The binder, a nanobody, covered a surface of a MerR family transcriptional regulator from Gammaproteobacteria where a helix runs through a short loop into a strand. Methionine and glutamate side chains lined the helical part, and a neighbouring loop added a phenylalanine. All structures and outcomes here were computed, and none was confirmed by experiment.

Target sequence: MLSRLISRAIIVASLFLSCSSFAAEYDENTVWIDVRPARDFRKGHIEGAINIFHGDIGHKIFQSITDVFKEVHIYDGNNGTFAGLSLEMLMEMGFQEVINEGGYESLLIKLGLSDN

Starting binder sequence: QVQLVESGGGLVQAGGSLRLSCAVSGRTSSIEYAGWFRQAPGKEREFVATIRWRKGSPLYADSVKGRFTISRDTAKNMVFLQMNSLKIEDTALYYCAVALLRYDDGNPYPTAKWYWGQGTQVTVSS

Modelled complex:
Amino acid sequence: MLSRLISRAIIVASLFLSCSSFAAEYDENTVWIDVRPARDFRKGHIEGAINIFHGDIGHKIFQSITDVFKEVHIYDGNNGTFAGLSLEMLMEMGFQEVINEGGYESLLIKLGLSDN
Amino acid sequence: QVQLVESGGGLVQAGGSLRLSCAVSGRTSSIEYAGWFRQAPGKEREFVATIRWRKGSPLYADSVKGRFTISRDTAKNMVFLQMNSLKIEDTALYYCAVALLRYDDGNPYPTAKWYWGQGTQVTVSS
């Protein structure tokens, strides 16, 4: 069975026209962060994930996310080592729930996304 | 487990200063971080500043660097936020918080349990 990101049309009636109902692919309380280099992100990533290289997480995270109550899922290109370092920085910055999802390829297998 | 009570909020003109205080009581020996967060009407609660409890090393949101200073007194279990050069966009409910770290068996990464106060209102007028 396809487990896809849930699309919800929402909005934001406040939007302009053409606004999109684009918002619907995620649980609005959940964010995915890919801490791999941008070149690896461009080759494939969890749909909707934000790319912030792990060395930049403390400098750039609040350009992307200001709400420390969002549930953050973070993964790297290896076995979760750099995701873990990024998690420690995010916890120090007040993020309430950060989940180290490990490496990208293992994550795809775990989520059943590699078969689609 | 821990209780936090903020004080020092109020109404101030843009360009003015306020100092927020937070008294922490209860199980305080395990505090690893303390911090201030804020929530403006219709917005999400956001990071303002945190400080490592023992070392005193602070982190600040970009929007407040150079204007706000976080500090703490570990002997009195107090957390402070000195807010200078206040702007209208600093208007918010300000929450004090502390974090205790836990290391679970089999998990090399700690988890944080944050405890929150009820907040103190800061309103900046033009």

Residues were numbered sequentially along each chain, without an antibody scheme. At the start, binder Y33 in CDR1 and T50, R52 and L59 in CDR2 gathered around target E92. CDR3 reached target M91, G94, Q96 and N100, while framework residues R45 and W116 lay against target F69.

Trial 1 made R52K in CDR2, where the arginine rested on target E92 and formed a salt bridge with it. The variant was predicted to bind about as well as the starting design, which remained the running best. Lysine kept the contact but not the salt bridge, suggesting that this charge pair contributed little.

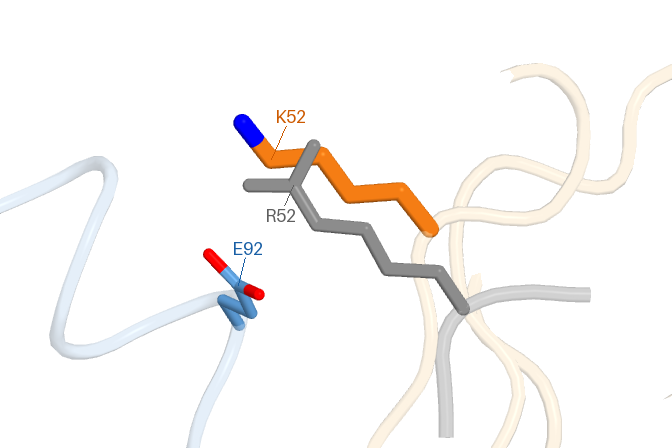
R52K beside target E92, with the old side chain in gray, the new one in orange and the target in blue. Throughout, dashed lines are the polar contacts of just the one model drawn; a bond that most other predictions lack is treated as absent in the text.

Trial 2 made L100Q at a CDR3 position with no consistent target contact. The substitution enhanced predicted affinity and was carried forward. Glutamine had no lasting partner either, but binder R102 gained a salt bridge with target E97, binder Y109 met target N79, and binder P110 formed a backbone hydrogen bond with target N100. The benefit was probably indirect, arising from how the loop settled.

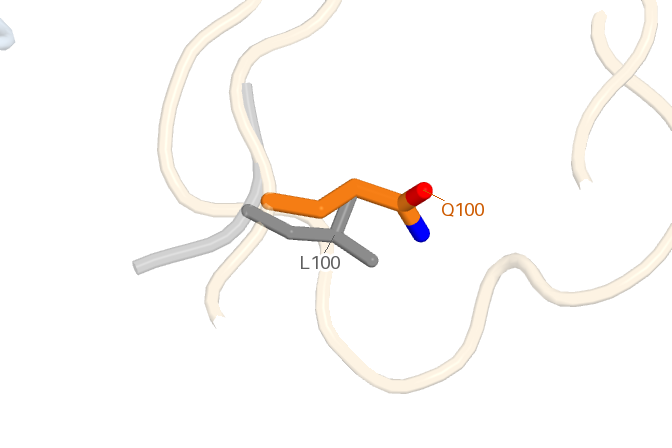
L100Q, with the old binder laid onto the new pose and no target residue near enough to draw.

Trial 3 made Y33V in CDR1, replacing a tyrosine that lay against M91 and E92 of the target helix. The mutation made the binder bind better in the prediction, and it joined the running best. Valine touched the same pair, and binder R52 regained its packing against target E92. A smaller side chain may have let its neighbours fit the helix more closely.

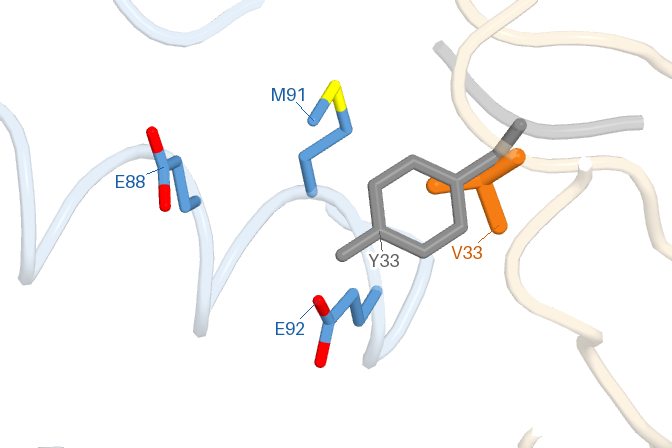
Y33V with target E88, M91 and E92.

Trial 4 made G106S in CDR3, where the glycine only grazed target K110. It was predicted to weaken binding greatly and was dropped. Serine found no regular partner, and the link from binder R102 to target E97 disappeared, as did hydrogen bonds from binder P110 and W114 to the backbone of target N100 and M91. Glycine allows backbone shapes that serine disfavors, and this version of the loop may have relied on one.

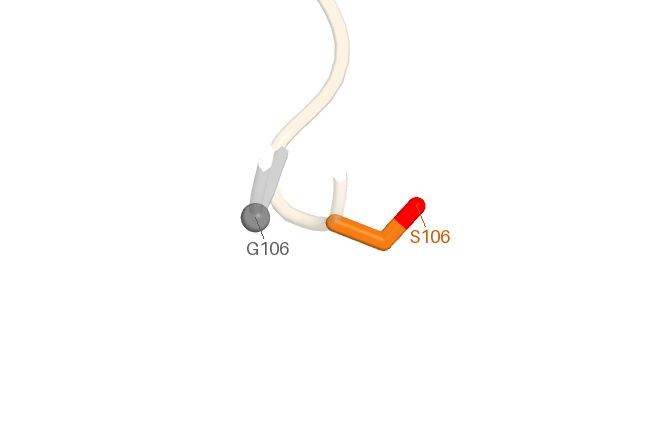
G106S, with no target residue near enough to draw.

Trial 5 looked at Y109W in CDR3. The tyrosine hydrogen-bonded to the backbone of target N79 and lay against target loop residues N79, N100, E101 and G102. The predicted call was much weaker binding, so tyrosine stayed. Tryptophan touched target N79, G80, T81 and N100 but gave up the hydrogen bond and the other contacts. The larger ring, lacking a hydroxyl, probably could not sit between these loops in the same way.

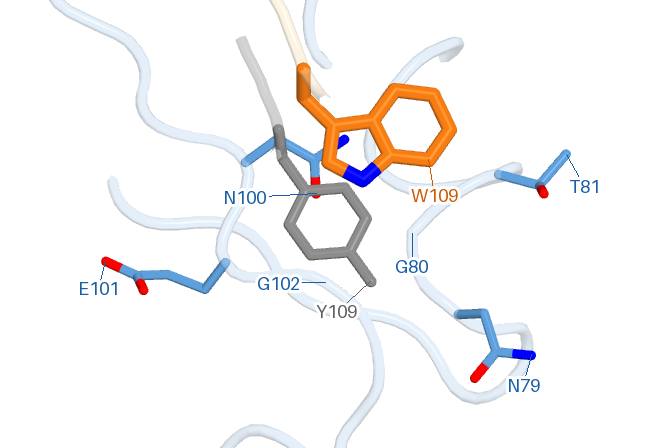
Y109W with target N79, G80, T81, N100, E101 and G102.

Trial 6 made L59Y in CDR2, where leucine contacted target E92 and M93. The variant was expected to be far less able to bind than the running best and was set aside. Tyrosine kept only target M93, and binder P110 and W114 lost hydrogen bonds to the target backbone. Those losses in CDR3 suggested a disturbance extending well beyond the mutated site.

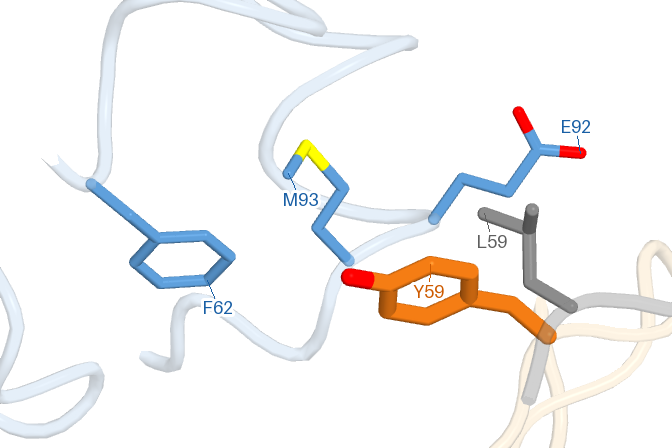
L59Y with target F62, E92 and M93.

Trial 7 made A112V in CDR3. The alanine touched target L87 and M91 and shared a backbone hydrogen bond with V98 in the target strand. The substitution raised computed affinity and was kept. Valine retained both nonpolar partners but lost that bond, and binder L59, R102 and N107 lost their links to target E92, E97 and N100, respectively. Fuller coverage of the hydrophobic patch may have outweighed the losses, though the contacts alone did not explain the gain.

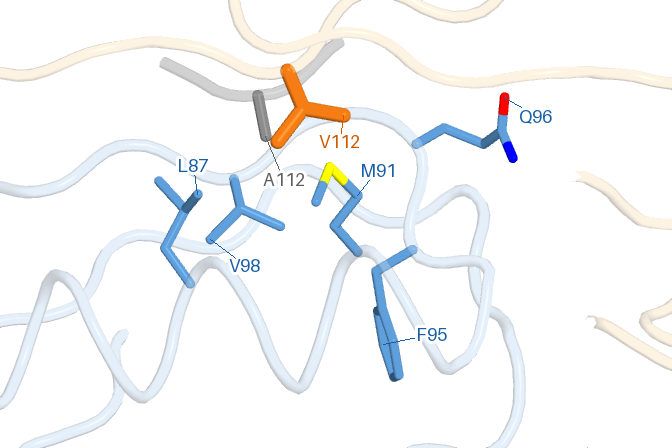
A112V with target L87, M91, F95, Q96 and V98.

Trial 8 made Y109E. The tyrosine now lay against target G80, N100 and G102, still bonded to the backbone of target N79. The mutation made modelled binding far worse and was discarded. Glutamate touched and hydrogen-bonded to target N100 alone, while binder L59 recovered target E92. A short, charged side chain apparently could not replace the ring's reach across both loops.

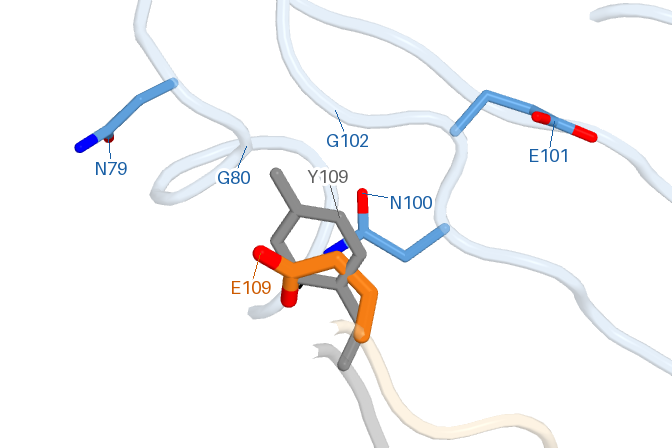
Y109E with target N79, G80, N100, E101 and G102.

Trial 9 made V33Y/R52N, changing the valine on target M91 and E92 and the arginine paired with target E92. The combination was predicted to weaken binding and was not kept. Tyrosine held the valine's contacts and added a hydrogen bond to target E88, but asparagine made no lasting contact. Extra packing elsewhere did not compensate. Undoing trial 3 plausibly cost something, although the two mutations' shares could not be separated.

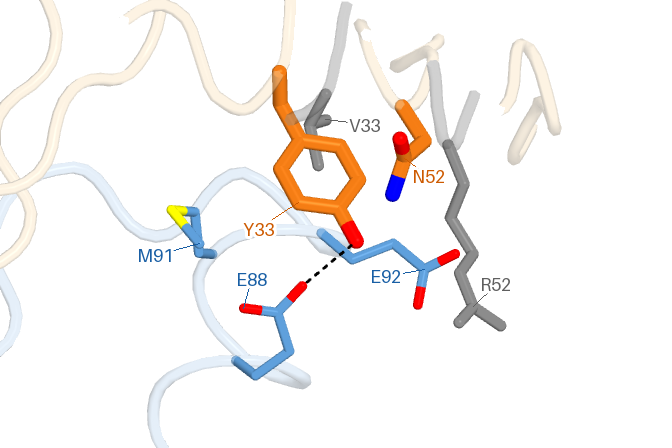
V33Y/R52N with target E88, M91 and E92.

Trial 10 looked at L59Y again, now with the leucine touching only target M93. The prediction was reduced binding, and leucine stayed. Tyrosine kept that contact and added target F62, so the contacts gave no clear reason for the decline.

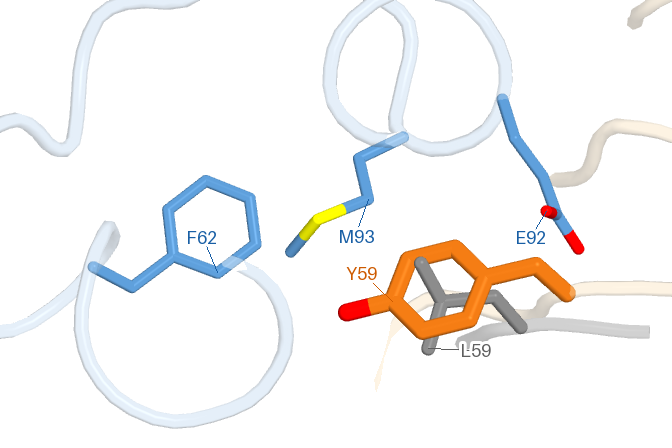
L59Y in the V112 binder, with target F62, E92 and M93.

Trial 11 made R52H/L101G. The arginine formed its salt bridge with target E92, and the CDR3 leucine rested on target M91. The variant was computed to be much less able to bind, leaving the running best unchanged. Histidine touched target E92 without the bridge, and glycine lost hold of the target. Since trial 1 had tolerated losing the bridge, uncovering the methionine or loosening CDR3 was a plausible cause, but neither mutation was tested alone.

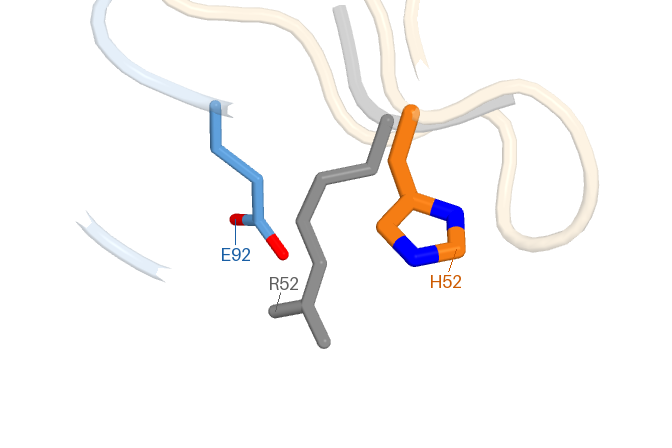
R52H with target E92.

Trial 12 made R52Y/Y109R, replacing the arginine on target E92 and the tyrosine spanning target N79, G80, N100 and G102. The substitutions sharply reduced predicted affinity and were dropped. Binder Y52 touched target E92 with no salt bridge. Binder R109 bonded to the backbone of target N100 and kept target G102, but left N79 and G80. That echoed the other replacements at binder position 109, though R52Y could also have contributed.

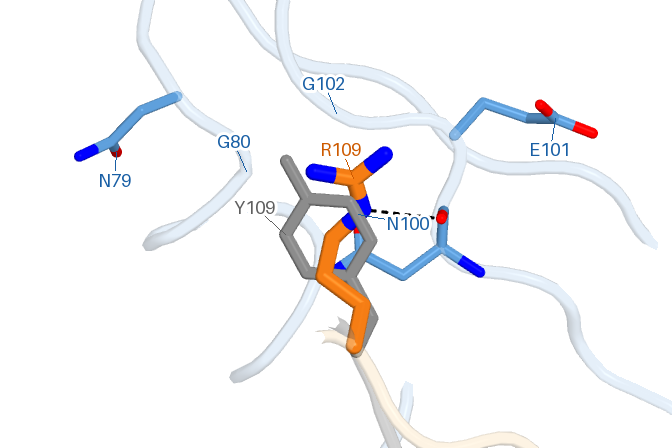
Y109R with target N79, G80, N100, E101 and G102.

Trial 13 repeated G106S, with the glycine now lacking any regular target contact. The mutation left predicted binding about the same and was not adopted. Serine also stayed clear of the target. The contrast with trial 4 suggested that the loop depended less on this glycine once A112V was present.

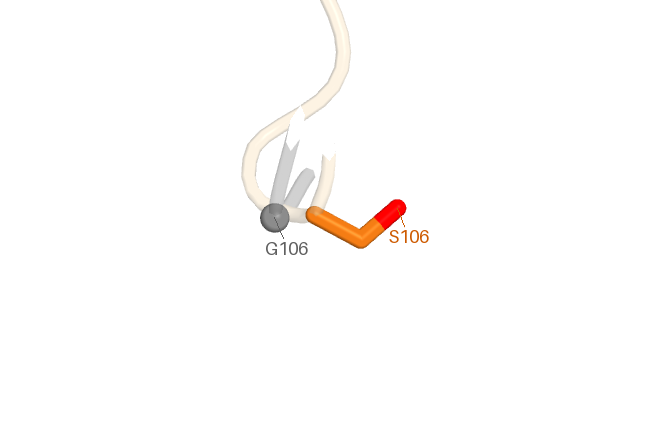
G106S in the V112 binder, with no target residue near enough to draw.

Trial 14 made E32R/R54S. The CDR1 glutamate touched target M91, while the CDR2 arginine had no consistent partner. The pair was predicted to strengthen binding and became the running best. Binder R32 kept the methionine contact and formed salt bridges with target E88 and E92, S54 stayed unengaged, and framework F37 shifted from target G94 to F69. Reversing a negative charge beside an acidic helix was the likely benefit, although no variant isolated it.

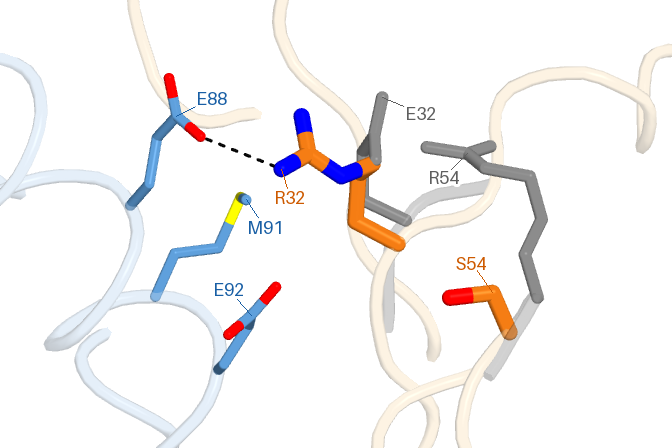
E32R/R54S with target E88, M91 and E92.

Trial 15 looked at L59W, with the leucine resting on target M93. The predicted call was little change in binding, so leucine was retained. Tryptophan spread over target M89, E92 and M93, and binder F47 met target F62. Broader contact brought no evident benefit, but its tolerance argued against bulk alone explaining the tyrosine results.

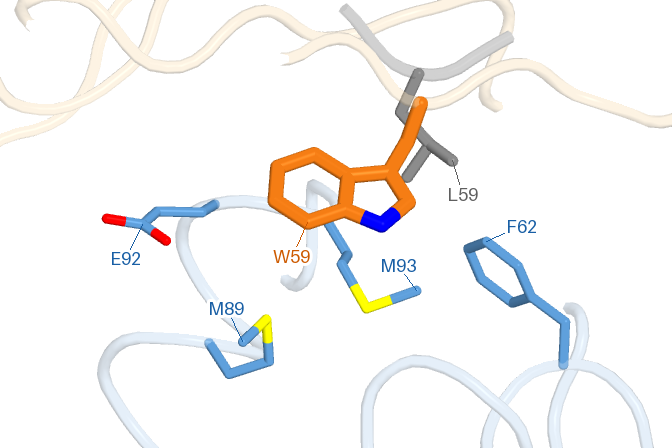
L59W with target F62, M89, E92 and M93.

Trial 16 made R52M, replacing the arginine still paired with target E92. The variant was expected to bind about as well as the running best, which kept arginine. Methionine lay against target E92 without a salt bridge. As with lysine, a long, flexible side chain seemed sufficient.

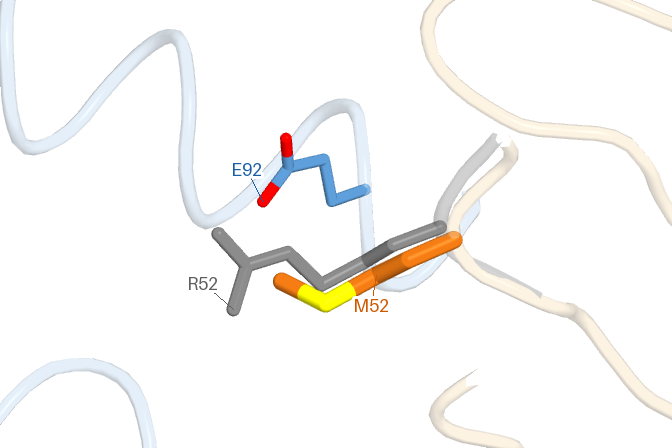
R52M with target E92.

Trial 17 made T50I/Q100Y. The CDR2 threonine hydrogen-bonded to the backbone of target E92, and the CDR3 glutamine just brushed target M91. The substitutions lowered computed affinity and were not kept. Isoleucine exchanged the hydrogen bond for contact with target G94, while tyrosine still only skimmed the methionine. Losing the threonine hydroxyl was a plausible cause, but trial 2 had shown that binder position 100 could matter without direct contact.

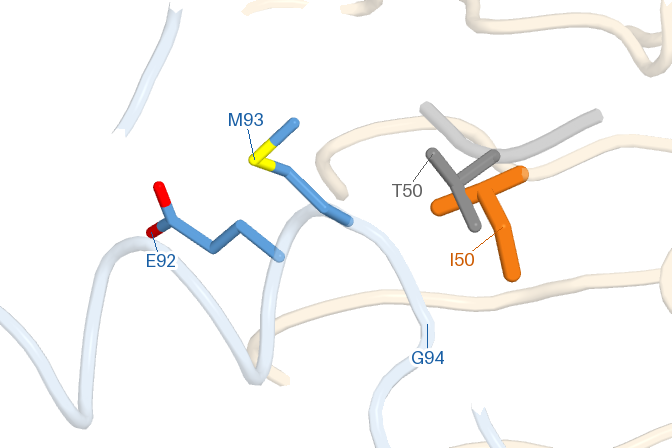
T50I with target E92, M93 and G94.

The best design overall came from trial 14 and carried E32R/Y33V/R54S/L100Q/A112V. It was predicted to bind far better than the starting design, with a confidently modelled interface.

Final binder sequence: QVQLVESGGGLVQAGGSLRLSCAVSGRTSSIRVAGWFRQAPGKEREFVATIRWSKGSPLYADSVKGRFTISRDTAKNMVFLQMNSLKIEDTALYYCAVAQLRYDDGNPYPTVKWYWGQGTQVTVSS

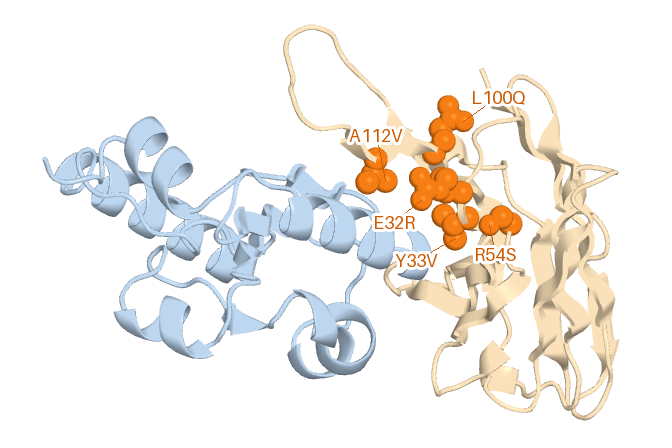
The whole final complex, with the target in pale blue, the binder in pale orange and side chains that differ from the start as orange spheres.

The predictions favored a binder that covered target L87 and M91 with nonpolar side chains and met target E88 and E92 with positive charge. Binder V33, A99, L101 and V112 supplied the cover, with valine preferred over tyrosine at 33 and over alanine at 112. Binder R32, introduced together with S54, reached both glutamates, while position 52 accepted long, flexible side chains with or without a salt bridge. Binder position 109 favored tyrosine, the only residue tried there that bonded to the backbone of target N79, and position 100 favored glutamine over leucine. Binder F37, R45, W114 and W116 covered the loops around target F69 and Q96 but were never varied.

The predictions disfavored replacing binder Y109 or placing tyrosine at binder position 59, and serine at 106 was costly in one background and no help in another. On the weaker evidence of paired mutations, they also favored keeping the hydroxyl of binder T50 and the side chain of L101, and avoiding asparagine, histidine or tyrosine at 52.